Substitutions in an antibody Fv against a Nif11 domain-containing protein

The target was the Nif11 domain-containing protein from Prochlorothrix hollandica PCC 9006 = CALU 1027.

Target sequence: MSQPLNPTVSAFSQALERSPQHLERLRSFTSPLEVVTLAQDMGFELSPGDTKDLFQQAYLQWWSRIDPQFQPLFDTLRTDPALNHRHRDCKTPADVLALAAELGYPMTLAELQTLAAVALAQPGFSCEKLWFQSLGLGTV

Starting Fv, with VH and VL each numbered sequentially: VH: EVQLQQSGAELVRPGALVKLSCKASGFTSTYNLMHWVKQRPEQGLELIGWIKRSYGFTIYDPKFQDKASITADTSSNTAYLQLSSLTSEDTAVYYCARRGPGLRLYWGQGTTLTVSS VL: DIKMTQSPSSMSASLGESVTITCKASRDIKNSLSWYQQKPWKSPKTLIYYTNRLADGVPSRFSGSGSGQDYSLTISSLESDDTATYYCLQLRSRLQTFGSGTKLELK

Structure prediction before any mutation:
């Protein structure tokens, strides 16, 4: 089990999970920074540190549950600025598969879909959910 | 070559607290998980948990949740296992193991902990 | 979360024989399975990783196979140095689990 979580971030995430109105608003976001405004509207003041913790904890929860073969790929995409840019510029699942193969982590579409399903199964907010949704993965 | 050097044997009394260490040399920055594994005398191997050093992110087996605390000091390339409220059940060899490419584990030499009244 | 059932718990075999040790996972572990050898008073040594990849310096008489839930370690042409306890480990889930071990003795 992961330990410990930021209390402000944890409280916000739980409140968001219980609010269909705010969850619907989240679906329209195109930038993770829009979550700061949503938090303020819900009565949560997220400091810059809280915001960083929110994104980092959600990433680590997802990362810890995915196929370990791909864990180094996503650490690299998260920490290398040039590769992070390319990662965010992916518009289709094929773009992601091509990038993964280029970096030495060949991945099937089925494996990518499983990574997305892991993200969608997690409670609370995550940038990973938004990203996979933007690729058309794991939506209804 | 990555080498793992664990701290020396410990003899402690029940109820005490102990902190074991595992220092890595030649440690790479790209994949940085350290596992802690317990082996009681004449018994099998049990995962205690692991740490992703770069983030201080830890995962514990539930049965060690209230017994163990895993930490790391990235400046010294050292991971730590702290065990509290020691009993005779904690008498064991404790291994650290680094996860490398292809899910390969690289093992330390082990630290023997003896809890004796 | 994922249970590993390793068998047999012990075995005796003669020099030159071939033996097979098995591990069954409670769920599909997608080949994320490794094998370790542990001699008395020694730390475990990696033999096989990712189902069938030999670790550096491990003799080719050790081999691994399997998929899904079912995995095997085969030791061909047994040598006296192979007397040890062998463990499997799944690395698929966030909490990795060991098999209970197989003690191999040579007659």
């Amino acid at each position: 089990m992961s330990q410990p979580l930021n209390p402000t971030v944890s409280a916000f995430s739980q409140a968001l999970e219980r609010s269909p109105q705010h969850l619907e608003r989240l679906r329209s976001f195109t930038s993770p920074l829009e979550v700061v405004t949503l938090a303020q509207d819900m009565g949560f003041e997220l400091s810059p540190g809280d915001t960083k913790d929110l994104f980092q904890q959600a990433y680590l929860q997802w990362w810890s549950r995915i196929d370990p073969q791909f864990q180094p790929l996503f650490d690299t995409l998260r920490t290398d600025p040039a590769l992070n840019h390319r990662h965010r510029d992916c518009k289709t699942p094929a773009d992601v598969l091509a990038l993964a193969a280029e970096l030495g982590y060949p991945m099937t579409l089925a494996e990518l879909q499983t990574l997305a399903a892991v993200a969608l199964a997690q409670p609370g907010f995550s940038c990973e959910k938004l990203w996979f949704q933007s690729l058309g993965l794991g939506t209804v | 070559e990555v080498q793992l050097q664990q701290s020396g044997a410990e003899l402690v009394r029940p109820g005490a607290l102990v902190k074991l260490s595992c220092k890595a040399s030649g440690f790479t920055s790209t994949y940085n998980l350290m596992h802690w594994v317990k082996q009681r005398p004449e018994q099998g191997l049990e995962l205690i948990g692991w740490i992703k050093r770069s983030y201080g992110f830890t995962i514990y087996d539930p049965k060690f949740q209230d017994k163990a605390s895993i930490t790391a000091d990235t400046s010294s390339n050292t991971a730590y296992l702290q065990l509290s409220s020691l009993t005779s059940e904690d008498t064991a060899v404790y291994y650290c193991a680094r996860r490398g490419p292809g899910l390969r584990l690289y093992w330390g030499q082990g630290t023997t902990l003896t809890v004796s009244s | 979360d994922i249970k590993m059932t390793q068998s047999p718990s012990s075995m005796s075999a003669s020099l030159g024989e071939s033996v097979t040790i098995t591990c069954k996972a409670s769920r599909d572990i997608k080949n994320s399975l490794s094998w370790y050898q542990q001699k008395p008073w020694k730390s475990p040594k990696t033999l096989i990783y990712y189902t069938n990849r030999l670790a550096d310096g491990v003799p080719s008489r050790f081999s691994g196979s399997g998929s899904g839930q079912d995995y095997s370690l085969t030791i061909s042409s047994l040598e006296s140095d192979d007397t040890a306890t062998y463990y499997c480990l799944q690395l698929r889930s966030r909490l990795q689990t060991f098999g209970s071990g197989t003690k191999l003795e040579l007659k």

All structures and binding effects here were predicted by computer rather than measured.

Round 1. Applied to the starting design, which was the first baseline, VH F57V + VL L91P was predicted to disfavor binding strongly. VH F57, in CDR-H2, had packed against target S2, L60 and S64, while VL L91, in CDR-L3, only grazed target P68. The variant could not be placed reliably on the target. Valine gave up much of the ring's surface and proline could have bent the loop, but the two effects could not be separated.

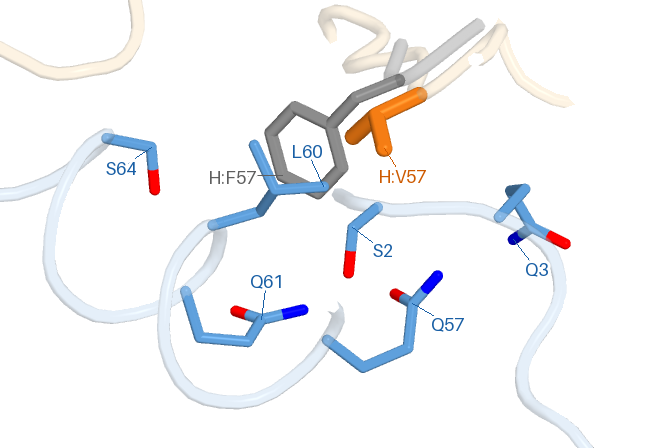
VH F57V, laid onto the earlier design's pose near target S2, L60 and S64, with the old side chain gray, the new one orange and target residues blue. These views use one predicted model apiece and draw its polar contacts as dashes; some don't hold up in repeat predictions, and the text doesn't count them.

Round 2. VH L33W pushed predicted binding far downward. The leucine, in CDR-H1, had rested against target W63, and with tryptophan there no dependable binding arrangement emerged. VH Y31, W50 and K52 also touched W63 in the baseline, so there was probably too little room for a much larger side chain.

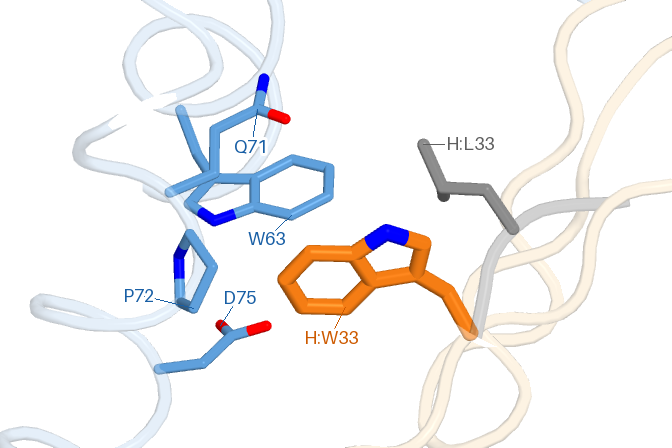
VH L33W with target W63, Q71, P72 and D75.

Round 3. Modelling VH L33Y + VH F57Y suggested much poorer binding to the target. This put a ring where leucine had met target W63 and added a hydroxyl to the phenylalanine lying on target L60 and S64. The position of the Fv again became uncertain. Crowding at VH 33 would fit round 2, although F57Y may have contributed too.

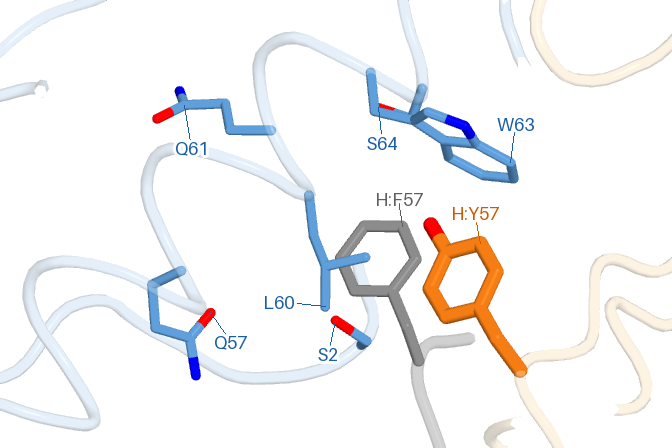
VH F57Y with target S2, L60, W63 and S64.

Round 4. The affinity of the VH L33W + VH W50L variant was estimated to be far below the baseline's. Both original residues had packed on target W63, and VH W50, in CDR-H2, also reached target S64. Swapping them preserved their combined bulk but gave no trustworthy complex, which suggested that the placement of each shape mattered.

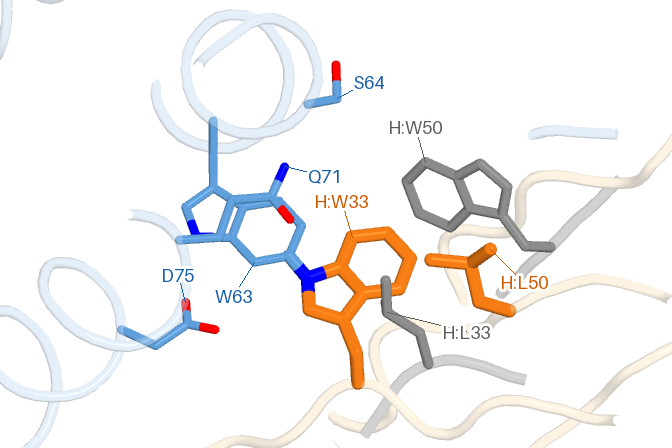
VH L33W + VH W50L with target W63, S64, Q71 and D75.

Round 5. Against the target, VL R92Y was predicted to perform better than the baseline. The arginine, in CDR-L3, had packed on target D67 and formed a salt bridge with it, whereas the tyrosine only brushed target I66 and P68. Those contacts did not explain the gain, though an exposed salt bridge can be worth little because both partners must shed water to form it. This variant became the baseline.

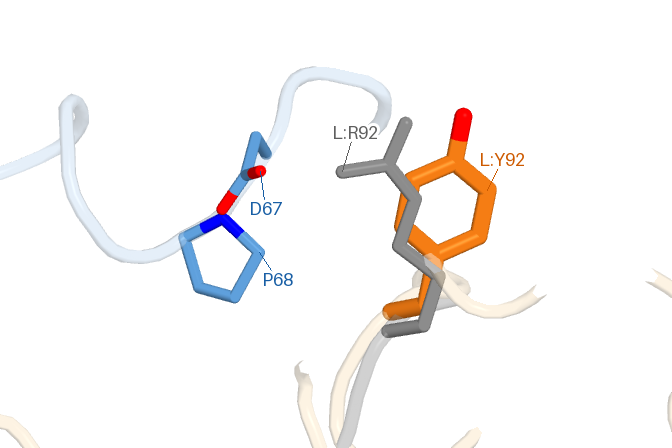
VL R92Y with target D67 and P68.

Round 6. Applied to the new baseline, VH S54R + VH G56Q favored binding in the prediction. In CDR-H2, the serine had made no lasting contact, but the longer arginine reached target T79 and packed on it. The glycine had skimmed target S2, and its replacement had no stable partner. Elsewhere, VH P101 in CDR-H3 gained packing on target P72, while VH F57 lost target S2. The added packing may have helped, but neither substitution was tested alone. Both were carried forward.

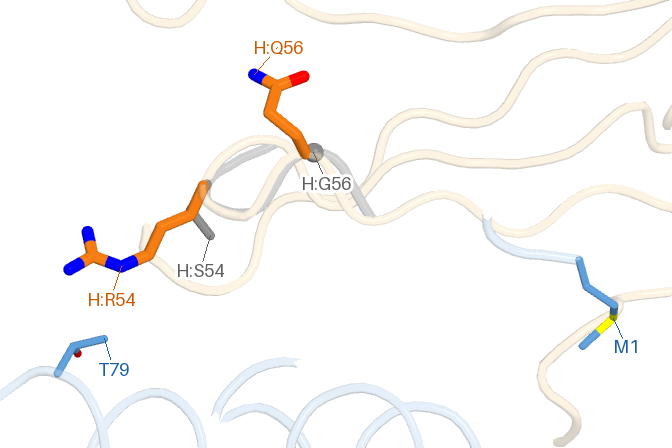
VH S54R + VH G56Q with target M1 and T79.

Round 7. VH R54E + VL Y92T moved computed binding downward. The glutamate did not keep the arginine's contact with target T79. VL Y92 had by now settled against target D67 and P68, and the smaller threonine made only a glancing contact with P68. Packing was lost at both sites, so either could have been responsible, and the baseline stayed as it was.

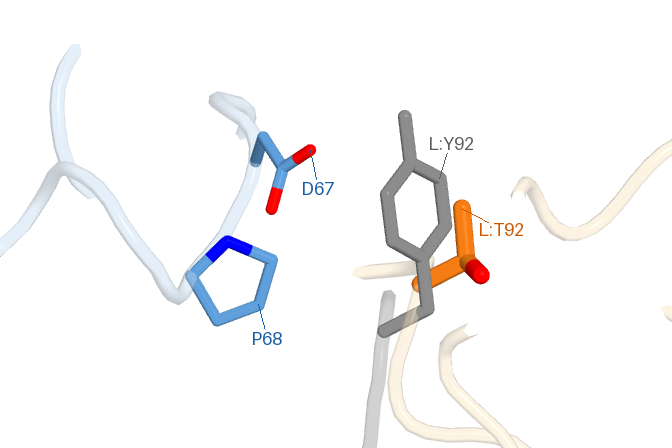
VL Y92T with target D67 and P68.

Round 8. The calculation for VH R54S + VL R94N pointed to much weaker binding. Restoring serine at VH 54 removed the contact with target T79. VL R94, in CDR-L3, had hydrogen-bonded to target Q61 and packed on target S64 and R65, despite sharing R65's positive charge. Asparagine kept only the S64 packing, probably because it was too short for the rest. Neither removing the like charge nor regaining VH F57's contact with target S2 made up for the combined losses.

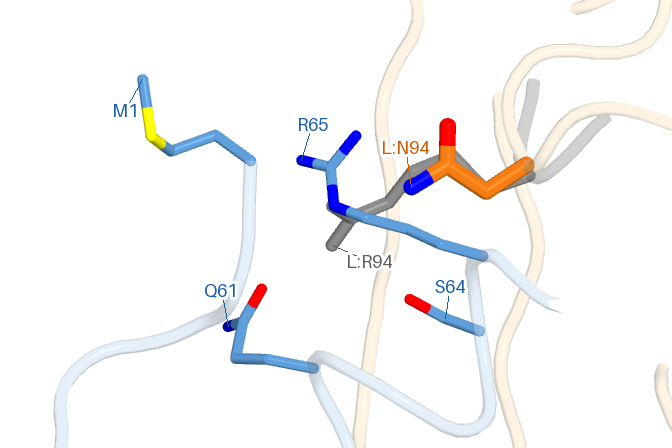
VL R94N with target M1, Q61, S64 and R65.

Round 9. With VL Y92T alone, affinity was estimated to be far lower than the baseline's. Tyrosine's packing on target D67 and P68 gave way to faint contact with I66 and P68, and VH P101 came off target P72. A short, branched side chain apparently could not replace the ring's broad surface. The drop was larger than when VH R54E accompanied it in round 7. The contacts did not settle why, so that round was no evidence against R54E itself.

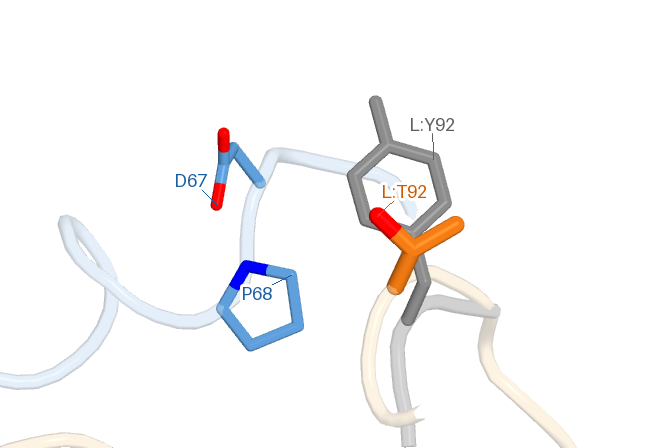
VL Y92T with target D67 and P68.

Round 10. The VH R53P + VL S32N variant was expected to outperform the baseline against the target. VL S32, in CDR-L1, had hardly reached target P68. Asparagine packed on it and hydrogen-bonded to target D67, a good partner for an amide's NH2 group. VH L103, in CDR-H3, also gained packing on target Q69. Neither residue at VH 53 held a target contact, though proline may have stiffened CDR-H2. The credit belonged to the pair, and both substitutions entered the baseline.

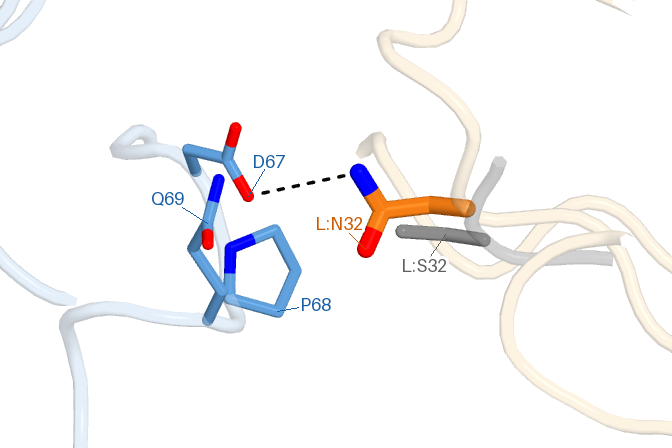
VL S32N with target D67, P68 and Q69.

Round 11. Introduced into that baseline, VH L33W + VH Y55S strongly disfavored modelled binding. VH L33 had lain against target W63, and VH Y55, in CDR-H2, against target Q56 and L60. No convincing placement of the variant was found. Serine removed a ring from the helix surface, but L33W alone had been very damaging in round 2, so the cost of Y55S remained unknown.

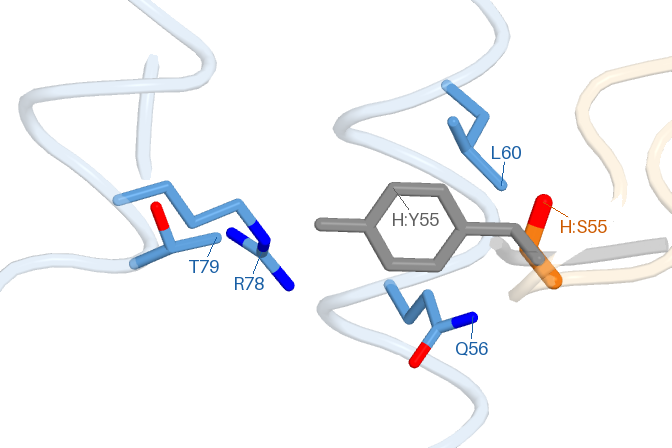
VH Y55S with target Q56, L60, R78 and T79.

Round 12. Basically, VL S93D left predicted binding about where it was. Although this CDR-L3 position sat between the contacting residues VL Y92 and R94, neither serine nor aspartate engaged the target consistently. The added negative charge seemed to have nothing to pair with or repel, and it was not kept.

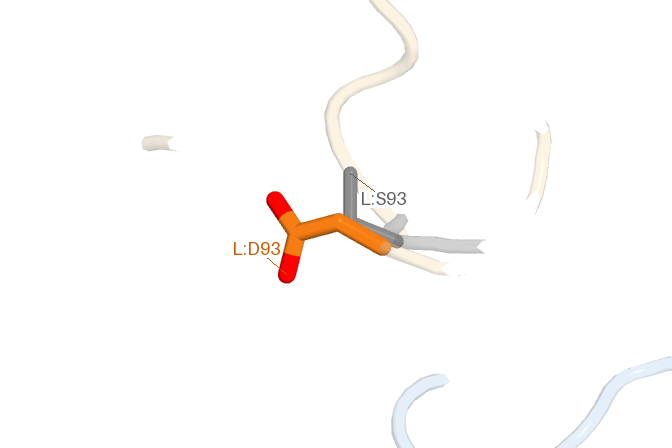
VL S93D, with no target residue close enough to be drawn.

Round 13. Evaluating VH L33K suggested far poorer binding. Lysine still packed on target W63, but the surrounding contacts changed. VH Y31, in CDR-H1, lost its packing on target W63 and Q71 and its hydrogen bond to Q71, and touched target D75 instead. VH R99 picked up a hydrogen bond to target Q71 and VH W50 packed on target S64, without compensating. A charged tip in this largely hydrophobic cluster probably disturbed the fit that the compact leucine had allowed.

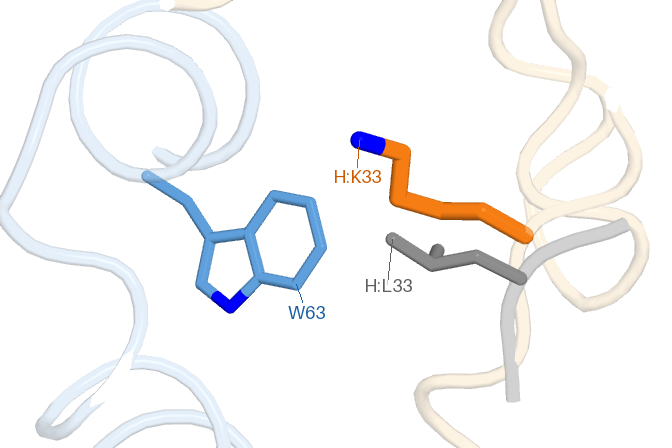
VH L33K with target W63.

Round 14. The estimated affinity of VL N32R + VL L91V fell below the baseline's. Arginine replaced the asparagine's hydrogen bond to target D67 with a salt bridge, and exchanged packing on target P68 for packing and a hydrogen bond at target Q69. Valine, like leucine, only grazed P68. VH R99 gained a hydrogen bond to target Q71, while VH P101 lost target P72. The packing lost on the prolines may have outweighed the new polar contacts, though neither substitution was isolated.

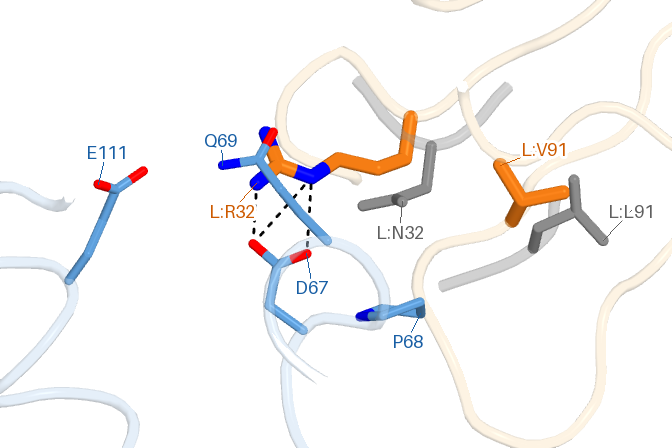
VL N32R + VL L91V with target D67, P68, Q69 and E111.

Round 15. Against the target, VL Y92E performed worse than the baseline in the model. Tyrosine had packed on target D67, whereas glutamate brought a negative charge close to that aspartate. VH P101 lost target P72, VH L103 lost target Q69, and VL R94 lost a hydrogen bond to target S64, although VH R99 gained one to target Q71. Repulsion plausibly contributed, but the neutral threonine had also done badly, so the missing ring probably mattered as well.

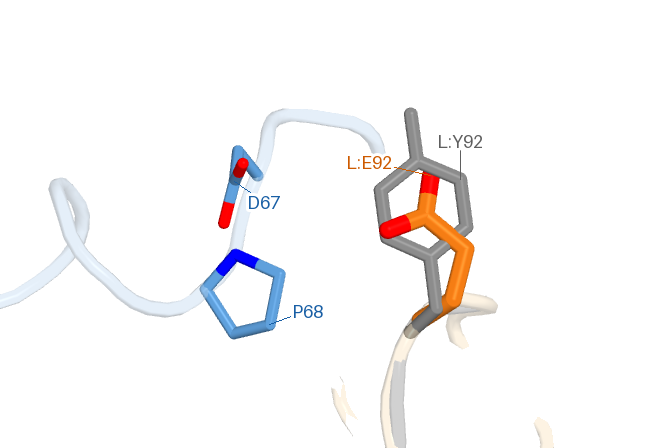
VL Y92E with target D67 and P68.

Round 16. Applied to the baseline, VL R94Q was predicted to be roughly binding-neutral. Glutamine kept the arginine's hydrogen bonds to target Q61 and S64 and its packing on S64 and R65, and it hydrogen-bonded to R65 instead of presenting a like charge. VH W50 gained packing on target S64, and VH F57 on target Q61. The contacts did not explain why this brought no improvement, but a positive charge appeared unnecessary here. The baseline kept its arginine.

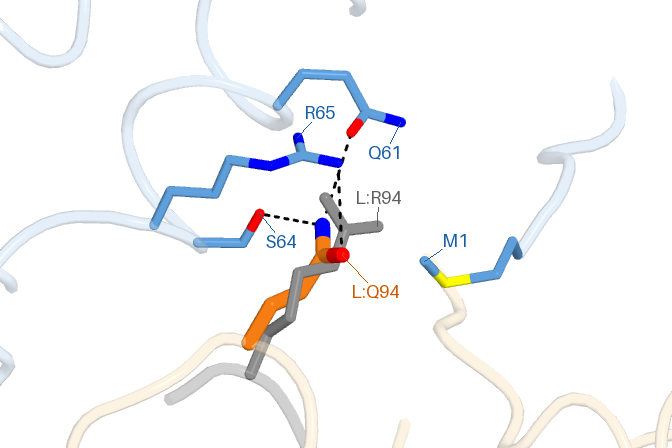
VL R94Q with target M1, Q61, S64 and R65.

The best design overall was the round 10 baseline, carrying VH R53P + S54R + G56Q and VL S32N + R92Y. It had a confidently modelled interface and was predicted to bind far better than the starting Fv.

Final sequence: VH: EVQLQQSGAELVRPGALVKLSCKASGFTSTYNLMHWVKQRPEQGLELIGWIKPRYQFTIYDPKFQDKASITADTSSNTAYLQLSSLTSEDTAVYYCARRGPGLRLYWGQGTTLTVSS VL: DIKMTQSPSSMSASLGESVTITCKASRDIKNNLSWYQQKPWKSPKTLIYYTNRLADGVPSRFSGSGSGQDYSLTISSLESDDTATYYCLQLYSRLQTFGSGTKLELK

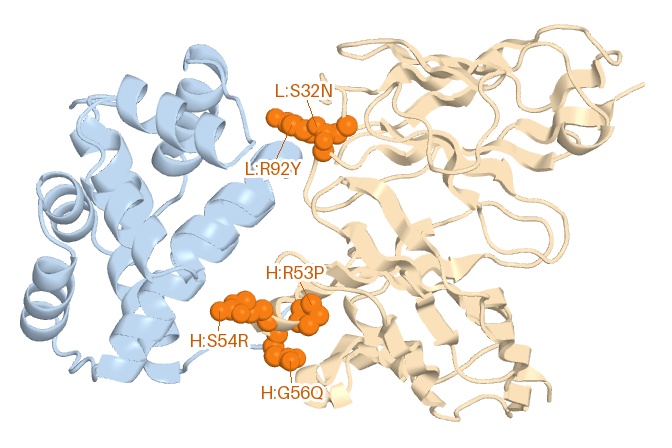
The whole final complex, with the target pale blue, the binder pale orange and side chains that differ from the start as orange spheres.

Taken together, the predictions favored a closely fitted cluster around target W63, made from VH Y31, L33, W50 and K52, with K52 also forming a salt bridge to target D75. VH 33 needed a compact hydrophobic side chain, since every variant with tryptophan, tyrosine or lysine there fared far worse. The rings of VH Y55 and F57 covered target L60 and seemed worth keeping, although they were only changed alongside other positions.

Along target D67 to Q69, the predictions favored an aromatic at VL 92 and, as part of a pair, a hydrogen-bonding amide at VL 32, with VL Y50 and VH L103 meeting Q69. VL 94 suited a long polar side chain, arginine or glutamine, able to reach target Q61, S64 and R65. Packing by VH R54 on target T79 and VH P101 on target P72 accompanied a predicted gain. The things to avoid were extra bulk or charge at VH 33, a small or acidic residue at VL 92, and assuming that a salt bridge to target D67 would beat a well-fitted neutral side chain.